# A nanobody against archaeal chorismate mutase

The target is chorismate mutase from Archaea.

Target sequence: MPLKEVRARIENLDNKILELIEQRTGLSKEVLDAKKASGLPINDVEQNKVVLDRVTNAATERGLDGESVRRVFEILIKMNIERQHELSGEGNLP

Starting nanobody, numbered sequentially along the chain: QVQLVETGGGLVQPGGSLRLSCTASGFGVNLFRMTWYRQAPGKQRELVAVISSSGGKTNYTDSVRGRFTISRDNTKNMVYLQMNSLKPEDTAVYYCNVFGSDSWGQGTQVTVSS

In silico complex, binder last:
Amino acid sequence: MPLKEVRARIENLDNKILELIEQRTGLSKEVLDAKKASGLPINDVEQNKVVLDRVTNAATERGLDGESVRRVFEILIKMNIERQHELSGEGNLP
Amino acid sequence: QVQLVETGGGLVQPGGSLRLSCTASGFGVNLFRMTWYRQAPGKQRELVAVISSSGGKTNYTDSVRGRFTISRDNTKNMVYLQMNSLKPEDTAVYYCNVFGSDSWGQGTQVTVSS
């Protein structure tokens, strides 16, 4: 397979990844609303641990480097946490 | 088990310095804005300092600005509070926490007295 064709396939995958990131980040409003309705804080440390452990294990099962995938999801979670702060009027440090 | 443990408190004379440490276990601090709070006897717990998840931004309550420095080392899973030019009114139990959390550890006692 020519390098140009391989690169085109990677670009297509990158676009799909961006679409999923957008969808995942778009749920920050729904997560914030659910937390407010349940009296939970924005920073749910226990739930974030559950998510990270799950994705690490799933990555390992798929033959991926679990720690690399964990770091990707840490970034995604950080983005969602900061979005929830912005939506709650806490975009700046108090 | 999710846990934050504060250390480094003690008795110090006015004008002295202390460095507080906060060690996290069971989760990574790198995801969160981290805070130091303090509570003097008979008073409400008050925010002292806050640091962004990356460490690039900080803020402080006015009474400590210029004297205290919050920092973090995400690779060691630690948060710090350097306290300089200490005053008797800084006497309190100091708590480290994740920003927005209502779950508190034991804290570390700082006593500033001649």
């Amino acid at each position: 397979m020519p390098l140009k064709e391989v690169r085109a396939r990677i670009e297509n995958l990158d676009n799909k990844i961006l679409e999923l990131i957008e969808q995942r980040t778009g749920l920050s409003k729904e997560v914030l609303d659910a937390k407010k309705a349940s009296g939970l804080p924005i920073n749910d440390v226990e739930q974030n641990k559950v998510v990270l452990d799950r994705v690490t294990n799933a990555a390992t099962e798929r033959g991926l480097d679990g720690e690399s995938v964990r770091r990707v999801f840490e970034i995604l979670i950080k983005m969602n946490i900061e979005r929830q702060h912005e939506l709650s009027g806490e975009g700046n440090l108090p | 088990q999710v846990q934050l443990v504060e250390t480094g408190g003690g008795l110090v004379q006015p004008g002295g310095s202390l460095r507080l440490s906060c060690t996290a276990s069971g989760f990574g601090v790198n995801l969160f804005r981290m805070t130091w709070y303090r509570q003097a006897p008979g008073k409400q717990r008050e925010l002292v300092a806050v640091i962004s998840s990356s460490g690039g931004k900080t803020n402080y309550t006015d009474s400590v600005r210029g004297r205290f420095t919050i920092s973090r080392d995400n690779t060691k899973n630690m948060v710090y509070l350097q306290m300089n030019s200490l005053k008797p009114e800084d006497t309190a139990v100091y708590y480290c926490n994740v920003f927005g959390s209502d779950s508190w550890g034991q804290g570390t006692q700082v006593t500033v007295s001649s």

All structures and binding effects here are computed, not measured, and may be mistaken.

## Across the three binding loops

Step 1 makes K57R in the binder's CDR2 and V98Q in CDR3. The starting design has no reliable placement on the target, so its contacts are unknown. Predicted binding moves downward. The variant is just as uncertainly placed, leaving no contacts to explain the loss.

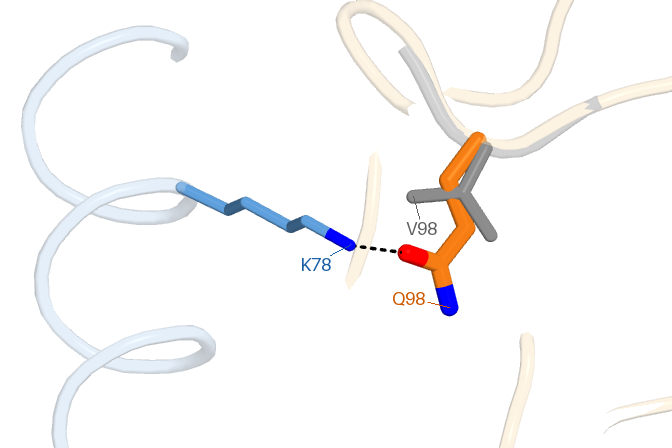
V98Q near target K78, with the old binder laid onto the new pose; close-ups show old side chains gray, new ones orange and target residues blue. Throughout, dashed lines are the polar contacts of just the one model drawn; some don't hold up in repeat predictions, and the text doesn't count them.

Step 2 changes two CDR1 residues, G26A and L31Q. The pair is predicted to underperform the best design so far, still the start. It restricts a flexible glycine and makes a hydrophobic position polar, but no dependable pose shows whether either matters.

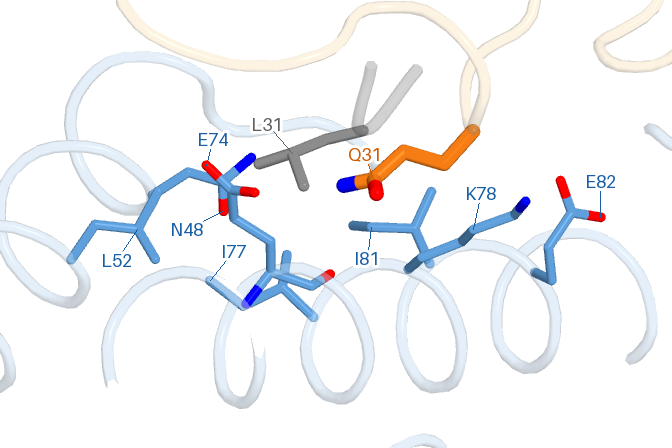
L31Q with target N48, L52, E74, I77, K78, I81 and E82.

Step 3 puts a ring in place of a small CDR2 side chain, S53H. This binder is expected to stick less well than the start. Its placement remains unresolved, as does the cause.

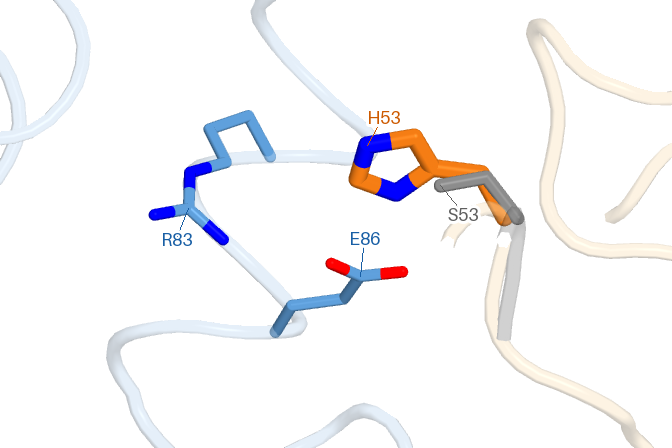
S53H near target R83 and E86, with the old binder laid onto the new pose.

Step 4 combines V50L in CDR2 with F99L in CDR3. Together they disfavor modelled binding. Both positions stay hydrophobic while changing shape, and no trustworthy contacts emerge.

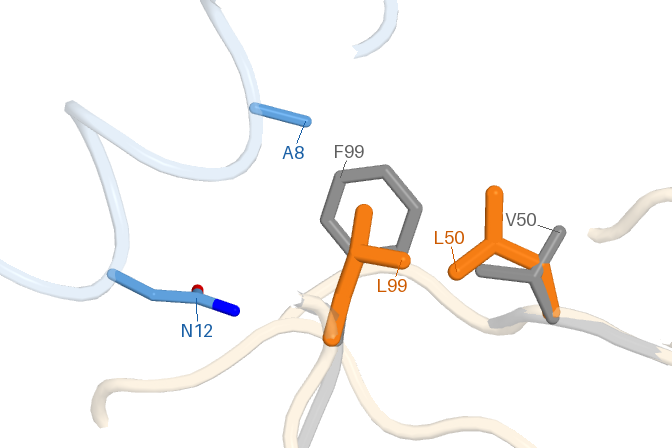
F99L and V50L near target A8 and N12, with the old binder laid onto the new pose.

Step 5 makes G26D in CDR1 and K57F in CDR2, adding a negative charge and removing a positive one. The pair weakens the predicted interaction, again without a clear pose to say why.

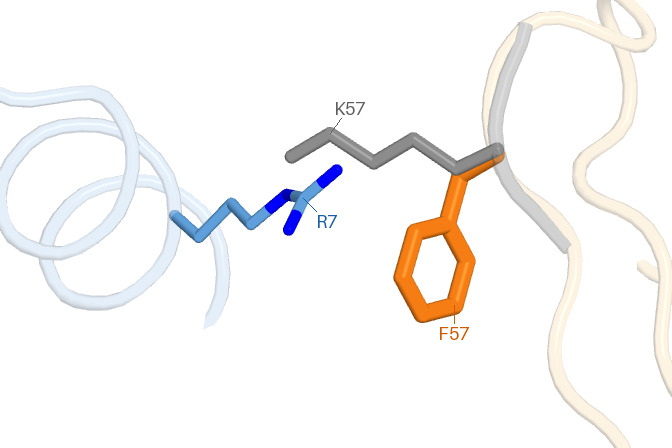
K57F near target R7, with the old binder laid onto the new pose.

Step 6 removes an aromatic ring from CDR1 and adds one to CDR2, through F32N and N59F. The computed effect is unfavorable and the placement uncertain. None of the changes up to here is kept.

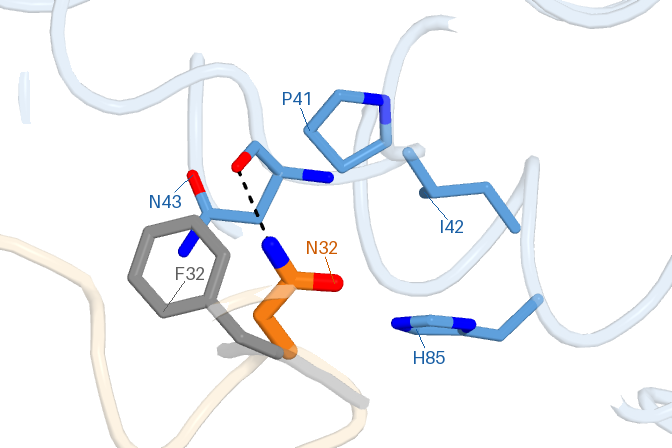
F32N with target P41, I42, N43 and H85, the old binder laid onto the new pose.

## CDR1 and its neighbours

Step 7 makes F32Y in CDR1 and V50I in CDR2, at positions with no established contacts. Predicted binding moves upward, and both changes are carried forward. The binder now has a credible pose: Y32 lies against target N43, V45 and I81 and hydrogen-bonds to target N48, while I50 meets target P94. Tyrosine plausibly suits this patch by offering a ring to the hydrophobic residues and a hydroxyl to the amide, though this step cannot divide the credit.

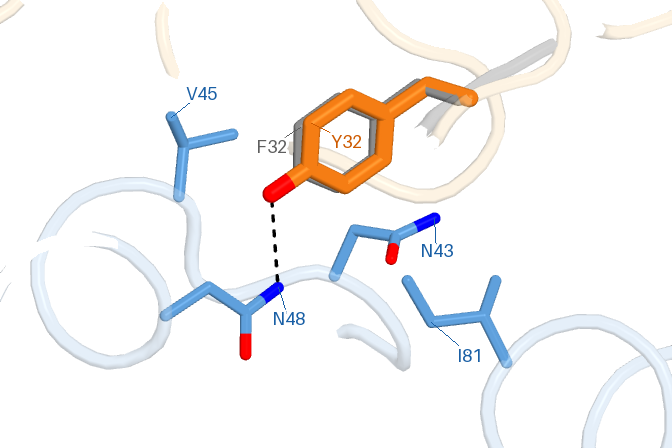
F32Y with target N43, V45, N48 and I81.

Step 8 pairs Y32F with D102E in CDR3. Y32 holds the contacts just described, and D102 rests on target P41. The variant is predicted to fall far short of the best design so far. The pose becomes unreliable. Phenylalanine cannot hydrogen-bond to target N48, but the longer glutamate may also contribute.

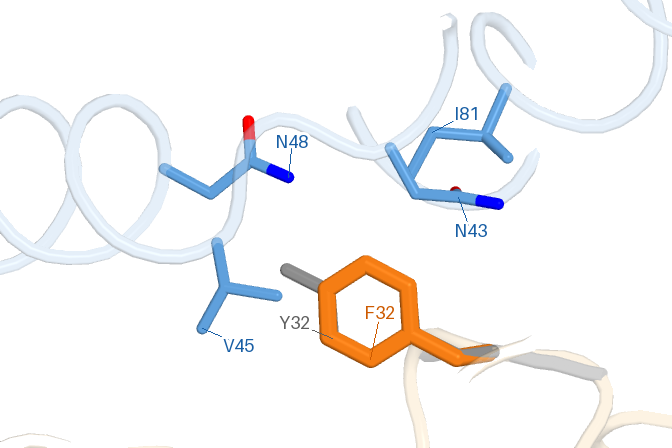
Y32F with target N43, V45, N48 and I81.

Step 9 makes R33N in CDR1. R33 forms a salt bridge with target E82, hydrogen-bonds to the backbone of target E90, and lies along target H85, L93 and P94. This binder is expected to stick much less well. It has no dependable placement, probably because short, neutral asparagine supplies neither the charge nor the reach to join these contacts.

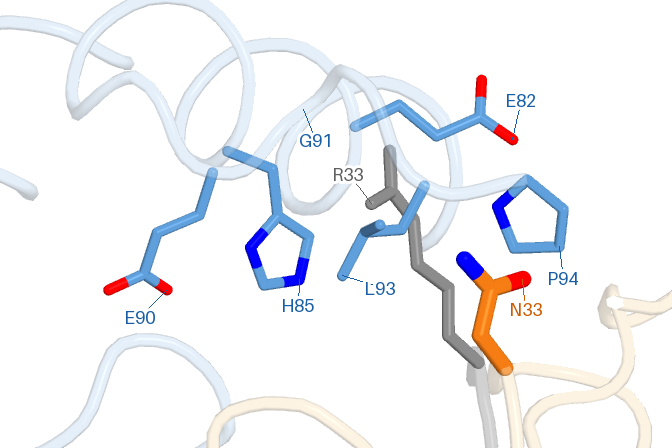
R33N with target E82, H85, E90, G91, L93 and P94.

## CDR3 beside the target's P41–N43 loop

Step 10 makes G100N and D102N. G100 forms backbone-to-backbone hydrogen bonds with target I42 and N43, and D102 touches target P41. The pair favors modelled binding and is kept. N100 retains the backbone bond to target N43, packs against target I42 and bonds to its backbone, and adds a hydrogen bond to target E90. N102 still touches target P41. The gain could come from the new amide's contacts, from removing a negative charge at 102, or from both.

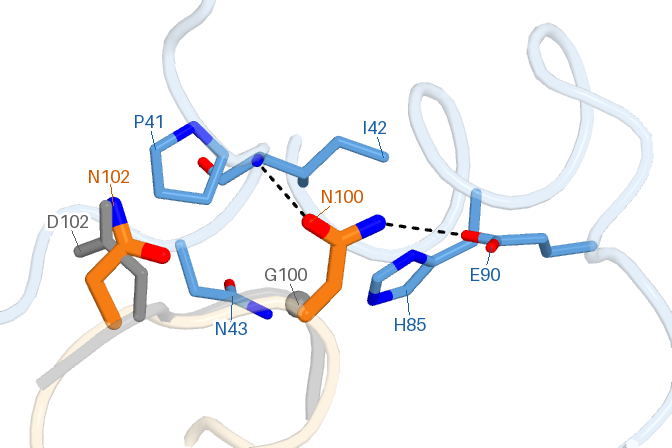
G100N and D102N with target P41, I42, N43, H85 and E90.

Step 11 replaces the same two asparagines, with their contacts to target P41–N43 and E90, through N100L and N102T. This greatly weakens the predicted interaction. L100 only grazes target P41, H85 and E90, and T102 makes no lasting contact. Even the backbone bond to target N43 disappears, suggesting that the loop no longer sits closely against this polar stretch.

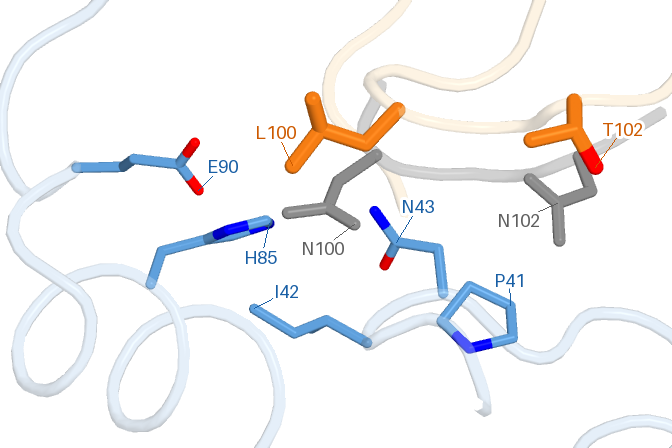
N100L and N102T with target P41, I42, N43, H85 and E90.

## The loops facing the target's helices

Step 12 combines Y32F with S101A in CDR3. Y32 bonds to target N48, whereas S101 just brushes target P41, N43 and V45. The computed effect is strongly unfavorable. Two hydroxyls are gone and the pose is uncertain; the tyrosine's is the likelier culprit, since Y32F also features in step 8.

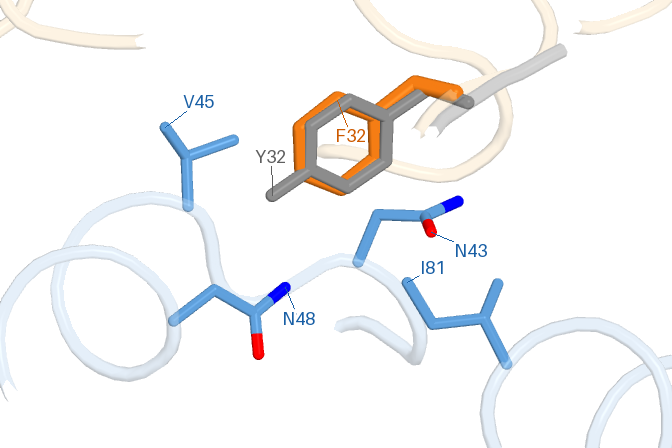
Y32F with target N43, V45, N48 and I81.

Step 13 makes L31R in CDR1 and S53D in CDR2. L31 sits against target E74 and I77, and S53 only skims target K78. Predicted binding drops sharply, and the binder loses its clear placement. Opposite charges nearby are evidently no guarantee of a gain. Losing leucine's hydrophobic fit against target I77 may matter, but the two changes cannot be separated.

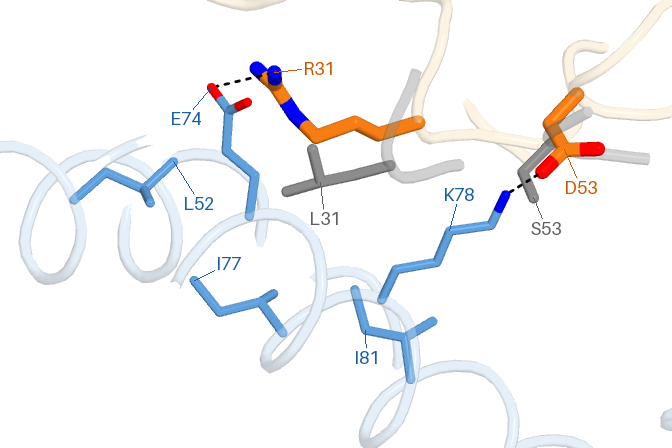
L31R and S53D with target L52, E74, I77, K78 and I81.

Step 14 makes Y32F alone, at the residue that covers target N43, V45 and I81 and bonds to target N48. The variant is predicted to underperform the best design so far by a wide margin. Removing only the hydroxyl leaves no reliable pose, which points to the bond with target N48 as an anchor. This change could by itself account for steps 8 and 12, so those say little about D102E or S101A.

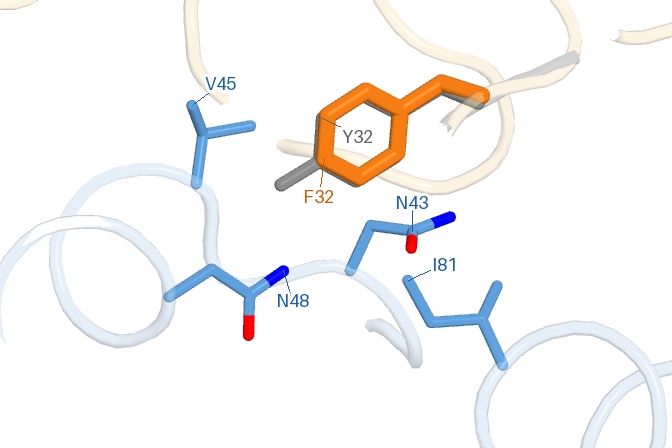
Y32F with target N43, V45, N48 and I81.

Step 15 makes Y32W and I50V, altering both that tyrosine and the isoleucine that now contacts target L93 and P94. This binder is expected to stick far less well. Its placement is uncertain. Tryptophan is bulkier and holds its hydrogen-bond donor elsewhere, while valine has less reach, so either could spoil the fit.

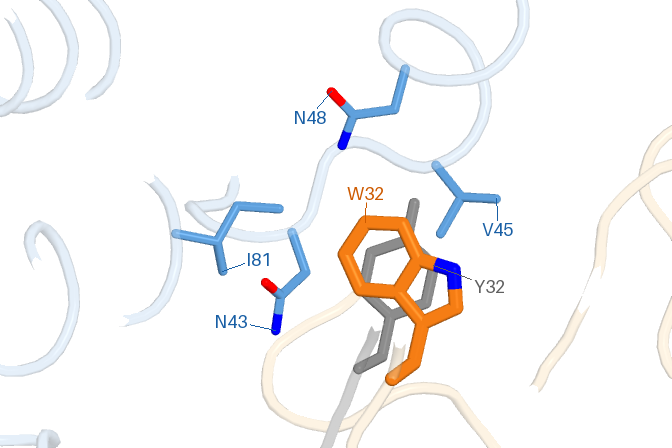
Y32W with target N43, V45, N48 and I81.

## CDR2 and CDR3

Step 16 makes S53Y and V98Y. S53 has only a glancing contact with target K78, and V98 nestles against target N43 and V45. The pair strongly disfavors modelled binding. No dependable pose remains. Two large rings may crowd spaces that suit small residues, though neither is tested alone.

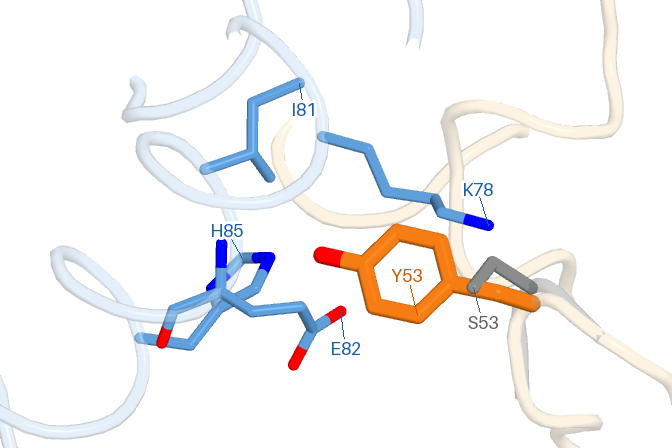
S53Y with target K78, I81, E82 and H85, the variant laid onto the earlier design's pose.

Step 17 makes F99Y in CDR3. F99 lies against target H85, E90 and P94, and its backbone hydrogen-bonds to target N43. The change strengthens the predicted interaction and is kept. Y99 preserves all these contacts and adds a hydrogen bond to target E90. The likely benefit is a hydroxyl that meets the carboxylate without disturbing the ring's packing.

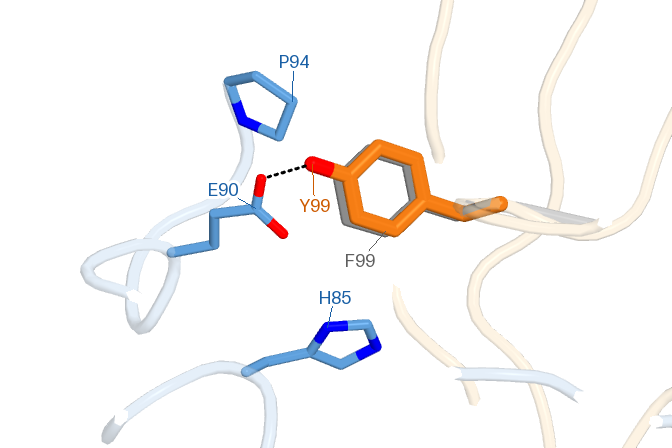
F99Y with target H85, E90 and P94.

## What the target wants from a binder

The best design overall carries F32Y, V50I, F99Y, G100N and D102N. It is predicted to bind far better than the start, with a confidently modelled interface.

Final sequence: QVQLVETGGGLVQPGGSLRLSCTASGFGVNLYRMTWYRQAPGKQRELVAIISSSGGKTNYTDSVRGRFTISRDNTKNMVYLQMNSLKPEDTAVYYCNVYNSNSWGQGTQVTVSS

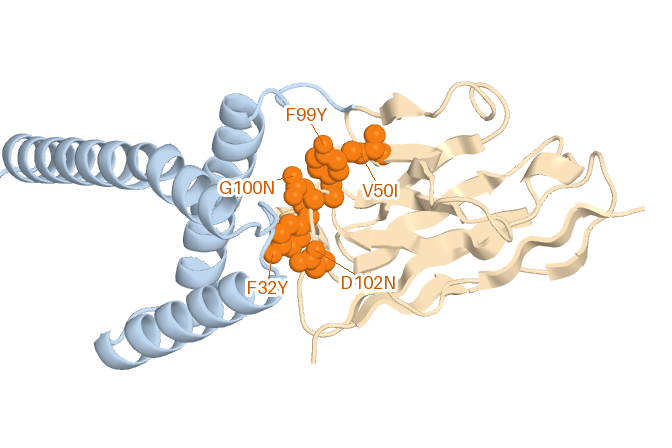
The final complex, with the target pale blue, the binder pale orange and side chains that differ from the start as orange spheres.

The predictions favor a binder that spans the target's helical face and two adjoining loops, combining packing with well-placed hydrogen bonds. Single changes give the clearest evidence, at three binder positions. Position 32 favors tyrosine, packed on target V45 and I81 and bonded to target N48. Position 33 favors arginine, long and positive enough to pair with target E82 and reach the backbone of target E90 and G91. Position 99 favors tyrosine, packed on target H85 and P94 and bonded to target E90.

Paired changes give more tentative support to asparagines at binder positions 100 and 102 along target P41–N43, and to compact hydrophobic residues elsewhere in the binder: L31 against target I77, I50 against target L93 and P94, and V98 against target V45.

The predictions argue against removing the hydroxyl at binder position 32 or putting a short, neutral residue at 33. They also disfavor, as pairs, charges at 31 and 53, large rings at 53 and 98, tryptophan at 32 with valine at 50, and leucine at 100 with threonine at 102.